An antibody Fv against carboxyvinyl-carboxyphosphonate phosphorylmutase

Let's start with a tyrosine, on a helix at the very beginning of our target, carboxyvinyl-carboxyphosphonate phosphorylmutase from Chitinophagaceae. It belongs to a site built from helices, strands and loops. Every structure and binding change we discuss is a computer prediction, with no experimental observation behind it.

The target, possibly a single domain of the enzyme: MNNYEIFLQLHQQPTPFIIANAWNVKSASRIEENGYKAIATSSSAIANSLGYEDGEKIPFSELLFVIRRISACTSIPLSVDLERGYTNDLAELNDNIRQLIEAGVVGINLEDAAVKTLAECGVKRISMAVFLYNATYKHLDTLVKKVNAEQSFTSLF

The starting Fv: VH: EVQLVESGGGLVQPGGSLRLSCVASGLTSIFYIMSWVRQAPGKGLEWVSAILMIAGVTYYSDSVKGRFTISRDSSMNTLYLQMDSLRVEDTAVYFCARDKDPESGEIFFPLSYFLYWGQGTLVTVSS VL: QSVVTQPPSVSAAPGQKVTISCSGGSFGVSLLALSWYQQLPGTAPKLLIYDVNKRASGIPDRFSGSKSGTSATLDITGLQTGDEADYYCGTVDFNRKTYVFGGGTKLTVL

Structure prediction before any mutation:
Amino acid sequence: MNNYEIFLQLHQQPTPFIIANAWNVKSASRIEENGYKAIATSSSAIANSLGYEDGEKIPFSELLFVIRRISACTSIPLSVDLERGYTNDLAELNDNIRQLIEAGVVGINLEDAAVKTLAECGVKRISMAVFLYNATYKHLDTLVKKVNAEQSFTSLF
Amino acid sequence: EVQLVESGGGLVQPGGSLRLSCVASGLTSIFYIMSWVRQAPGKGLEWVSAILMIAGVTYYSDSVKGRFTISRDSSMNTLYLQMDSLRVEDTAVYFCARDKDPESGEIFFPLSYFLYWGQGTLVTVSS
Amino acid sequence: QSVVTQPPSVSAAPGQKVTISCSGGSFGVSLLALSWYQQLPGTAPKLLIYDVNKRASGIPDRFSGSKSGTSATLDITGLQTGDEADYYCGTVDFNRKTYVFGGGTKLTVL
């Protein structure tokens, strides 16, 4: 069963499925290793992890690099949050979407086009948004503070 | 209301060429797949080709691959089918068809099902 | 090249039930995306059922779809003379990235 069929089947289940949000290869790999059936991206997490502000400030080429790396290193369906498409130019939007399809992406979320929200008819999937990313780096902050306070590497072992 | 109007059918000799057009109106989205579906006289439906309108990604049945080219104009409201090296077996009514608009907030690739249909244009390939 | 099989014809009397089958087999044809179309003589096809069992807008509930194992079925209850038409199943071949129609079933109302 190819990834499109898998993704379609997940959305046809009687109960919503949980999808986890990745921002790099490592987070995506951990999600897959822990039995998740599909990967979503978090546009804010990807942007933040590369030092950009939220709101399409990351260049599409850098977003696409992350997407290509995730797709190359995982085997379950990948869906991409494309915000408003990273361009106001229709020809460039066409190029962006084509490149995502060629990278193996099975679906996108796109604002301000004909893309609808999952408002009322039935929630089919439940995402973690940026929360997995935030929790990860809160824990990292805790660890680096503890090493500094203890003047020792003991807490990392 | 979505409306699809085909044109460009006619009589052509084997080995000839013909270009079909389908003008779409009443569209509420740019995230849809357009297809050509044909029906030879007294025969069933045969899917011919499709294009994802926004990305320009194309798909072809084996029976037409290499001879037919699907495309769209820059405004993405007109679909074309360029038919080259025509054979008698290509004689059919050619329908333009379109899937439904996305409803769930995700755009899934690739092909789906055909909610909207034109009334067809007849192509006759005969000596 | 349809690897999707339908019976060539079915018939029943007005008020009766008919069942039309559609079998995809092992060639990568998906039943998850299977649709049913009605074609009245001289007209374009009309979508009846999509995603196996969902009725298109305006289609009466005497038309229903289901699947079991490797086949899908269209059921028509309360058969009317206006239901006399050709019926096609269609679905995606995800491996070839093509769409495939079944060969069609002619329904005769006796």
């Amino acid at each position: 069963m190819n990834n499109y069929e898998i993704f379609l089947q997940l959305h046809q289940q009687p109960t919503p499925f949980i999808i986890a949000n990745a921002w790099n290869v490592k987070s995506a790999s951990r999600i897959e290793e822990n039995g998740y059936k599909a990967i979503a991206t978090s546009s804010s997490a990807i942007a933040n992890s590369l030092g950009y502000e939220d709101g399409e400030k990351i260049p599409f080429s850098e977003l696409l690099f992350v997407i290509r790396r995730i797709s190359a290193c995982t085997s379950i369906p990948l869906s991409v949050d494309l915000e408003r498409g990273y361009t106001n130019d229709l020809a460039e939007l066409n190029d962006n979407i084509r490149q995502l399809i060629e990278a193996g992406v099975v679906g996108i979320n796109l604002e301000d086009a004909a893309v609808k929200t999952l408002a009322e008819c039935g929630v089919k999937r439940i995402s973690m948004a940026v929360f997995l990313y935030n929790a990860t780096y809160k824990h990292l902050d805790t660890l680096v503070k503890k090493v500094n306070a203890e003047q020792s590497f003991t807490s990392l072992f | 209301e979505v409306q699809l109007v085909e044109s460009g059918g006619g009589l052509v000799q084997p080995g000839g060429s013909l270009r079909l057009s389908c003008v779409a109106s009443g569209l509420t989205s740019i995230f849809y797949i357009m297809s050509w579906v044909r029906q030879a006289p007294g025969k069933g439906l045969e899917w011919v080709s499709a294009i994802l309108m926004i990305a320009g990604v194309t798909y072809y049945s084996d029976s037409v691959k290499g001879r037919f080219t699907i495309s769209r104009d820059s405004s993405m409201n007109t679909l074309y089918l360029q038919m080259d090296s025509l054979r008698v077996e290509d004689t059919a009514v050619y329908f333009c068809a379109r899937d439904k608009d996305p409803e769930s907030g995700e755009i899934f690739f690739p092909l789906s099902y055909f909610l909207y249909w034109g009334q067809g244009t007849l192509v006759t390939v005969s000596s | 090249q349809s690897v999707v099989t339908q019976p060539p014809s079915v018939s029943a009397a007005p008020g009766q039930k008919v069942t039309i089958s559609c079998s995809g087999g092992s060639f990568g044809v998906s039943l998850l995306a299977l649709s049913w179309y009605q074609q009245l003589p001289g007209t374009a096809p009309k979508l009846l059922i999509y995603d196996v069992n969902k009725r298109a807008s305006g289609i009466p509930d005497r038309f229903s779809g289901s699947k079991s194992g490797t086949s899908a079925t269209l059921d028509i209850t309360g058969l009317q003379t206006g239901d006399e038409a050709d019926y096609y199943c269609g679905t995606v071949d995800f491996n070839r990235k093509t769409y495939v129609f079944g060969g069609g079933t002619k329904l005769t109302v006796l």

Numbering is sequential along each chain. Binder residues carry VH or VL, and the others are the target's.

At the outset, VH Ile107 and VH Phe109, in CDR-H3, form backbone hydrogen bonds with Ile108 and Val106. CDR-H2 lies against the helix bearing Ile97 and Arg98, while VL meets the helix bearing our tyrosine, Tyr4.

We begin with VH Pro110 to Gly, in CDR-H3, and affinity probably rises above that of the starting design. Proline packs against Tyr4, whereas glycine makes a backbone hydrogen bond to it. Removing the ring frees an amide and loosens the loop, which may allow a better fit. This mutant becomes the current lead.

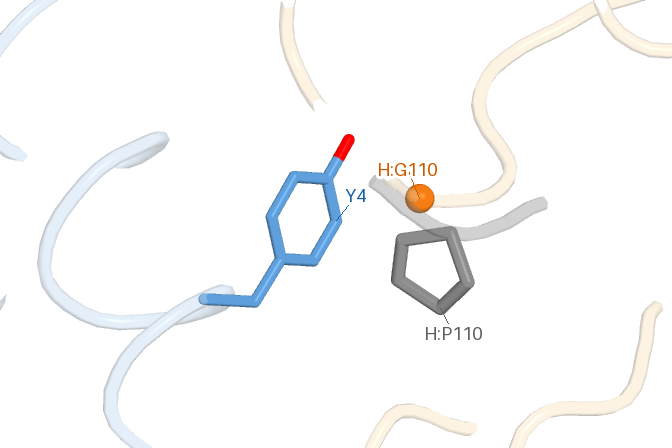
VH Pro110 to Gly beside Tyr4, with the old side chain in gray, the new in orange and the target in blue. Only one of the repeated predictions is pictured each time, with dashes for its possible hydrogen bonds; only those that persist from model to model count as bonds in the text.

Next come VH Pro102 to Trp and VL Ser30 to Ile. The predicted verdict is an equivalent binder. Neither residue at VH 102 holds a steady contact, and VL Ser30 only grazes Glu5, so isoleucine gives up little by losing touch. We keep the lead.

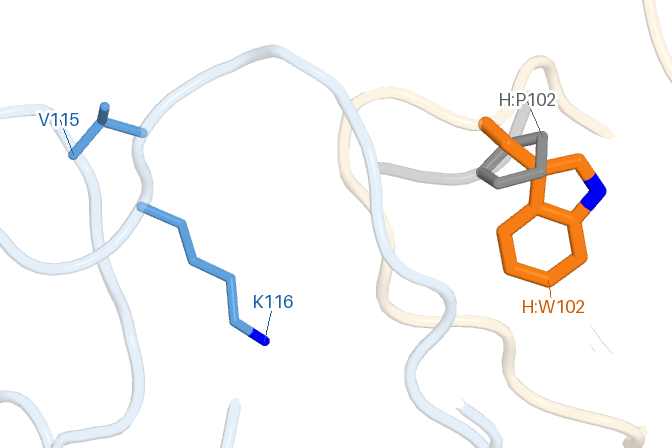
VH Pro102 to Trp, with Val115 and Lys116.

VH Ala55 to Trp, in CDR-H2, sharply decreases predicted affinity. Alanine fits against Ile97 and Arg98, and the mutant cannot be placed reliably. There is probably no room for an indole so close to the helix.

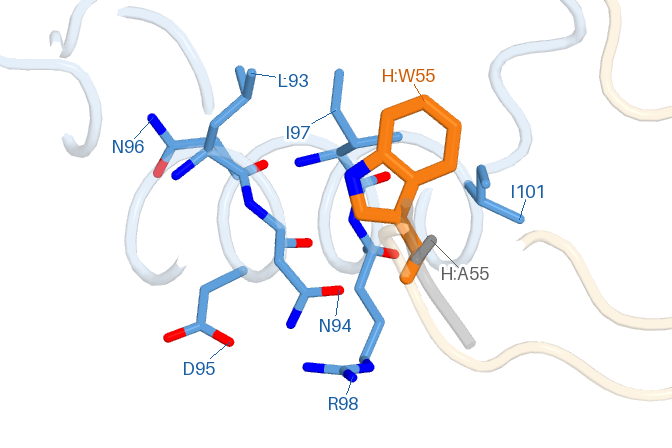
VH Ala55 to Trp, overlaid on the earlier pose near Ile97 and Arg98.

For VH Phe108 to Leu, the comparison with the current lead computes as about even. Leucine keeps Tyr4, Phe7 and Leu8, letting go of His11. This greasy patch apparently accepts an aliphatic side chain too. Phenylalanine stays.

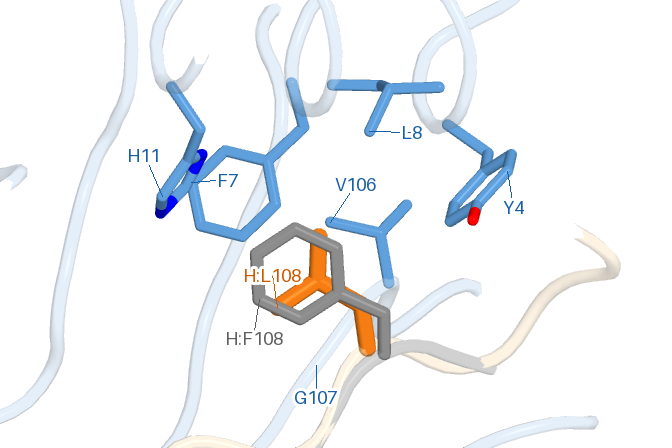
VH Phe108 to Leu, with Tyr4, Phe7, Leu8 and His11.

Relative to the current lead, VH Ala55 to Asp with VH Gly105 to Gln probably binds far worse. No dependable pose emerges, so we cannot follow alanine's packing or glycine's backbone bond to Leu110. Burying a charge against Ile97 could be costly, even with Arg98 nearby, but either mutation may be responsible.

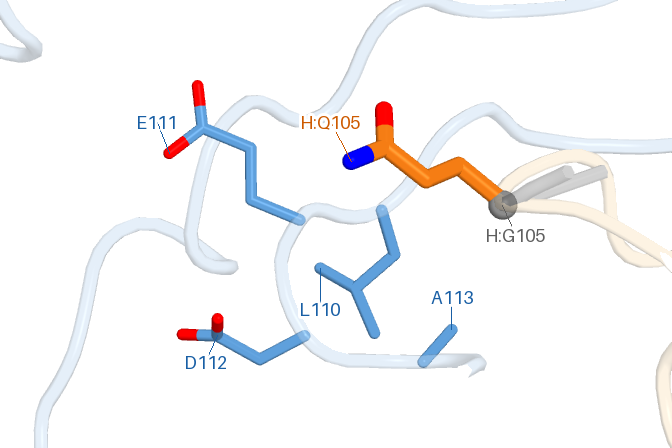
VH Gly105 to Gln, with Leu110, Glu111 and Asp112.

With VL Phe94 to Tyr, in CDR-L3, affinity probably climbs above the current lead's. Both rings pack on Tyr4 and Glu5. Tyrosine gives up Leu8 and lies against Asn2, where phenylalanine made a backbone hydrogen bond. Nearby, VL Asn95 gains a hydrogen bond to Asn2, and VL Ser30 packs on Glu5. A more polar ring may suit this polar edge, and we carry it forward.

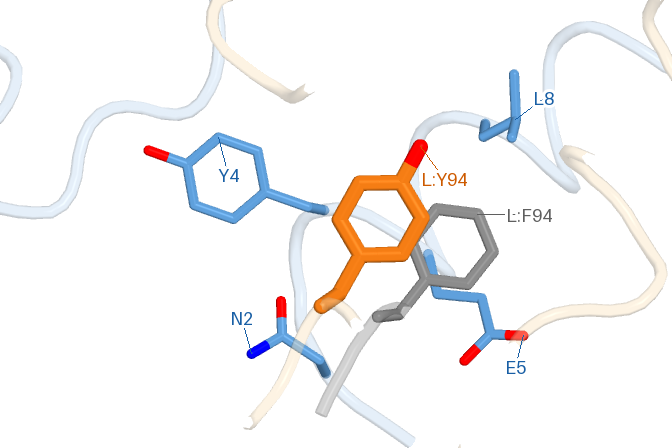
VL Phe94 to Tyr, with Asn2, Tyr4, Glu5 and Leu8.

Now take VH Glu106 to Asp, in CDR-H3, where the prediction is an impaired binder. Glutamate hydrogen-bonds to His11, forms a salt bridge with Arg125 and packs against both. Aspartate keeps the salt bridge but loses that packing and bonds to Asn109 instead of His11. Reach seems to matter along with charge.

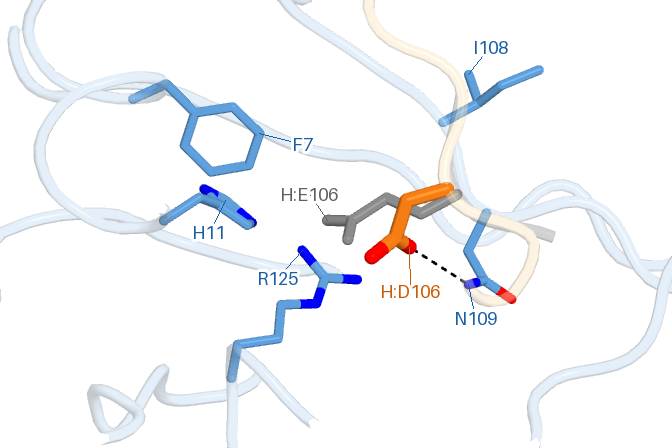
VH Glu106 to Asp, with His11, Asn109 and Arg125.

Together, VH Gly105 to Phe and VL Tyr94 to Met greatly reduce modelled affinity. Phenylalanine retains the backbone bond to Leu110 and adds packing on Asn109 and Leu118. Methionine keeps Tyr4 and Glu5 and trades packing on Asn2 for a backbone bond, while the supporting contacts from VL Ser30 and VL Asn95 fall away. These shifts hardly explain so large a drop, and we cannot assign it to either mutation.

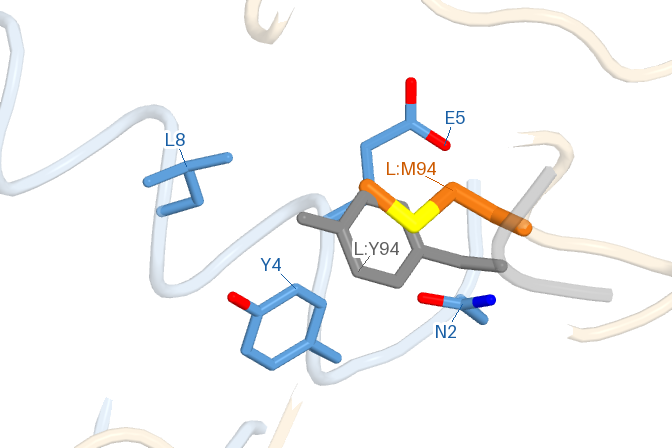
VL Tyr94 to Met, with Asn2, Tyr4 and Glu5.

Set against the current lead, VH Glu106 to Met comes out worse in the prediction. Methionine packs on Phe7, Gly107 and Ile108 but abandons His11 and Arg125, and VL Ser30 loses its hold on Glu5. Aspartate has the charge and methionine the length, and this position appears to want both.

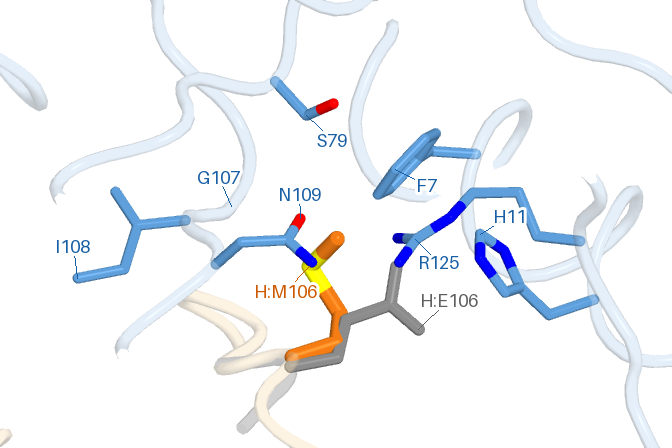
VH Glu106 to Met, with Phe7, His11, Ile108 and Arg125.

VH Asp101 to Gln probably binds the same as the current lead. Neither side chain engages the target steadily, which may be why removing the charge goes unnoticed. We leave it behind.

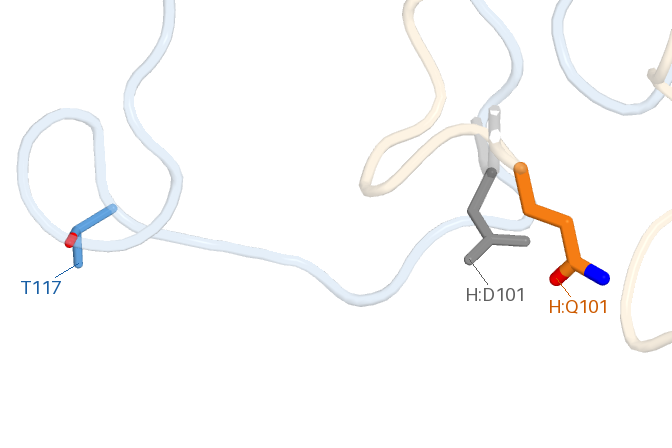
VH Asp101 to Gln, with Thr117.

After VH Thr28 to Ile, in CDR-H1, affinity probably stays level. Threonine brushes Lys116 and Thr117, and isoleucine brushes Ala114. Out on this rim, a greasier side chain seems to find little to bury. The lead is unchanged.

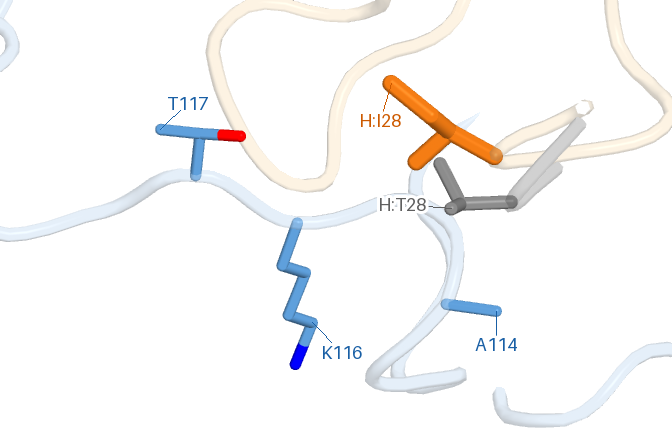
VH Thr28 to Ile, with Ala114, Lys116 and Thr117.

For VH Phe109 to Tyr, the computed verdict is a severely impaired binder. Phenylalanine nestles between Ile97 and Ile101 on one side and the stretch from Val105 to Ile108 on the other. The mutant has no trustworthy pose. A hydroxyl in this hydrophobic pocket would plausibly be crowded and lack a partner.

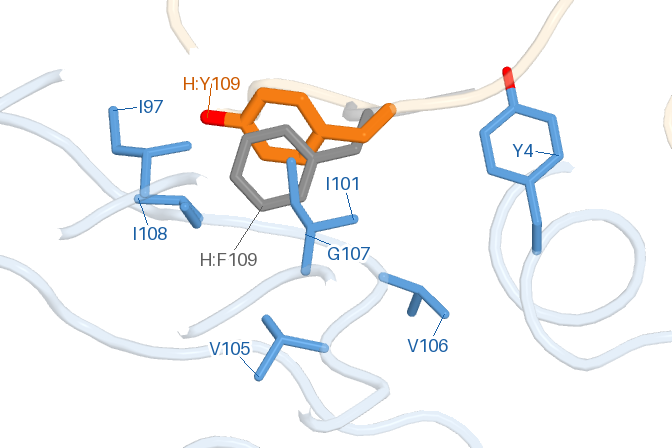
VH Phe109 to Tyr, with Ile97, Ile101, Val106 and Ile108.

Combining VH Pro102 to Ala with VH Phe109 to Thr cuts predicted affinity steeply, again without a reliable pose. Proline only skims Thr117, whereas a small, polar threonine would leave the phenylalanine pocket underfilled. That makes VH 109 the likelier cause, though the pair does not isolate it.

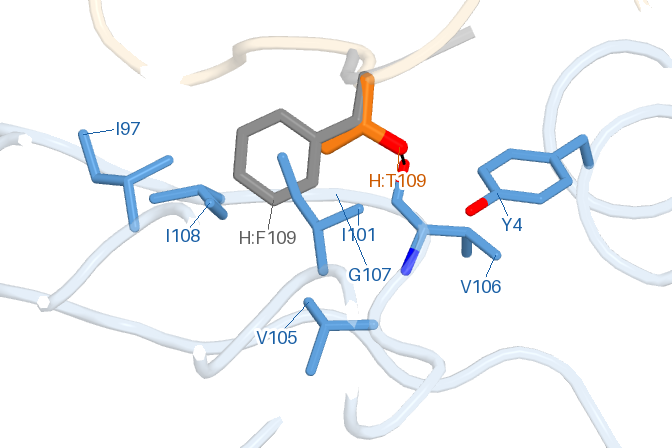
VH Phe109 to Thr, with Ile97, Ile101, Val106 and Ile108.

We turn to VL Leu32 to Val with VL Lys97 to Phe, and the computed comparison favors the mutant. In CDR-L1, valine keeps leucine's packing on Gln9 and backbone bond to Gln12, and adds Glu5 and Leu8, perhaps because it can sit closer. In CDR-L3, phenylalanine packs on Tyr4, where lysine had no lasting contact. Either or both may help, and both enter the lead.

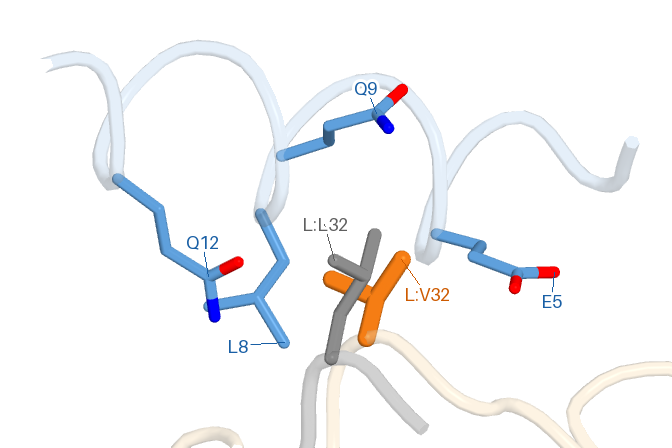
VL Leu32 to Val, with Glu5, Leu8, Gln9 and Gln12.

Relative to this new lead, VH Phe109 to Tyr probably binds far worse. Phenylalanine occupies the same pocket as before, and the tyrosine mutant again cannot be placed with confidence. The VL mutations apparently do not offset the hydroxyl's cost.

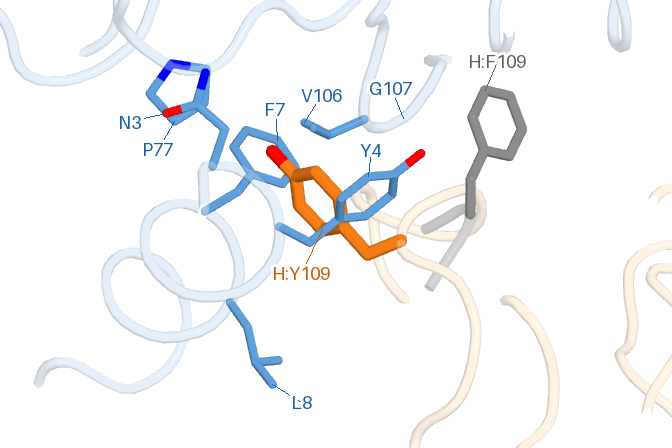
VH Phe109 to Tyr, overlaid on the earlier pose with Tyr4, Phe7, Val106 and Gly107.

With VH Gly105 to Asn, affinity probably matches the current lead's. The backbone bond to Leu110 survives and nothing is added. Glycine therefore seems dispensable, although the larger glutamine and phenylalanine were never tested alone. We keep glycine.

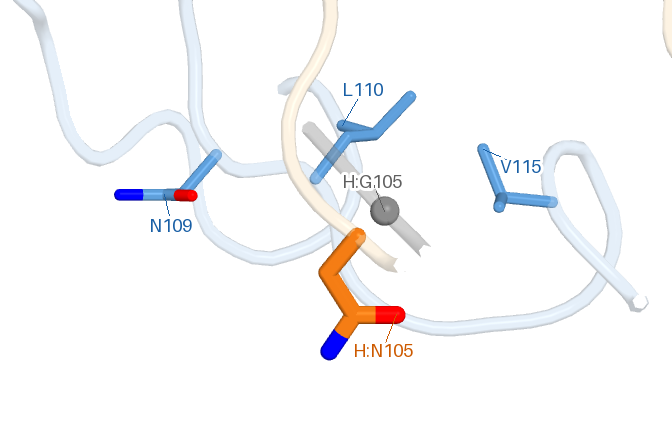
VH Gly105 to Asn, with Asn109, Leu110 and Val115.

For VH Val57 to Ile, in CDR-H2, the predicted verdict is an equivalent binder. Valine just reaches Arg98 and Ile101, and isoleucine packs on both, but the extra contact seems too peripheral to count. Valine stays.

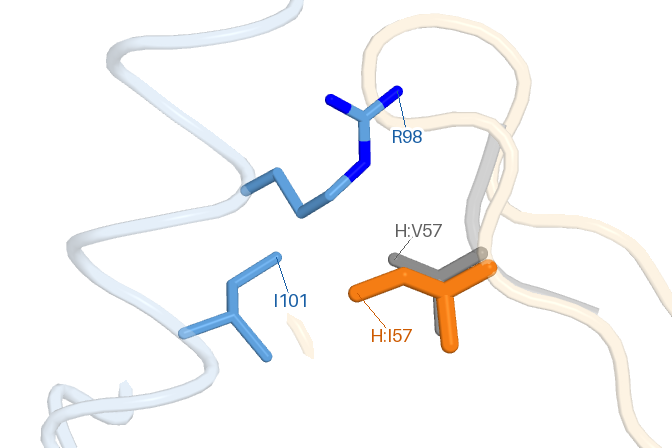
VH Val57 to Ile, with Arg98 and Ile101.

The best design overall thus carries VH Pro110 to Gly, VL Phe94 to Tyr, VL Leu32 to Val and VL Lys97 to Phe. It is predicted to bind far better than the start, with moderate confidence in its interface.

Its sequence: VH: EVQLVESGGGLVQPGGSLRLSCVASGLTSIFYIMSWVRQAPGKGLEWVSAILMIAGVTYYSDSVKGRFTISRDSSMNTLYLQMDSLRVEDTAVYFCARDKDPESGEIFFGLSYFLYWGQGTLVTVSS VL: QSVVTQPPSVSAAPGQKVTISCSGGSFGVSLVALSWYQQLPGTAPKLLIYDVNKRASGIPDRFSGSKSGTSATLDITGLQTGDEADYYCGTVDYNRFTYVFGGGTKLTVL

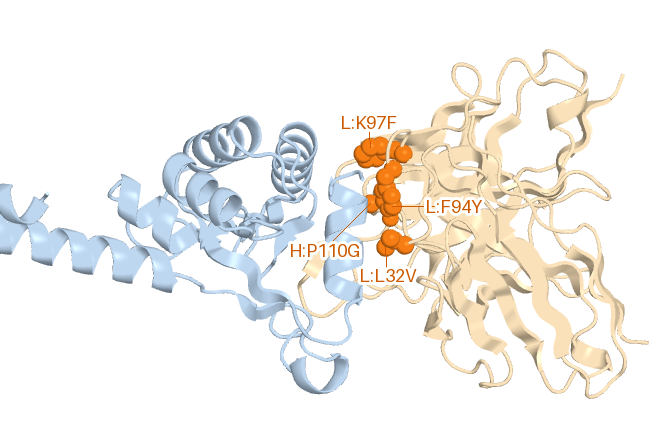
The final complex, with the target in pale blue, the binder in pale orange and the side chains that differ from the start as orange spheres.

So what does this target want? The predictions favor a CDR-H3 that pairs its backbone with Val106, Ile108 and Leu110, with phenylalanine at VH 109 filling the pocket beside Ile97 and Ile101. They favor a long acidic side chain at VH 106 for His11 and Arg125, a hydrophobic one at VH 108, glycine at VH 110 and a small alanine at VH 55. Along the Tyr4 helix, they prefer tyrosine at VL 94, plus valine at VL 32 and phenylalanine at VL 97 as a pair.

Mutations on the fringes offer little predicted gain. What the predictions advise against is adding a hydroxyl at VH 109, shortening or neutralizing VH Glu106, and crowding the helix with bulk at VH 55.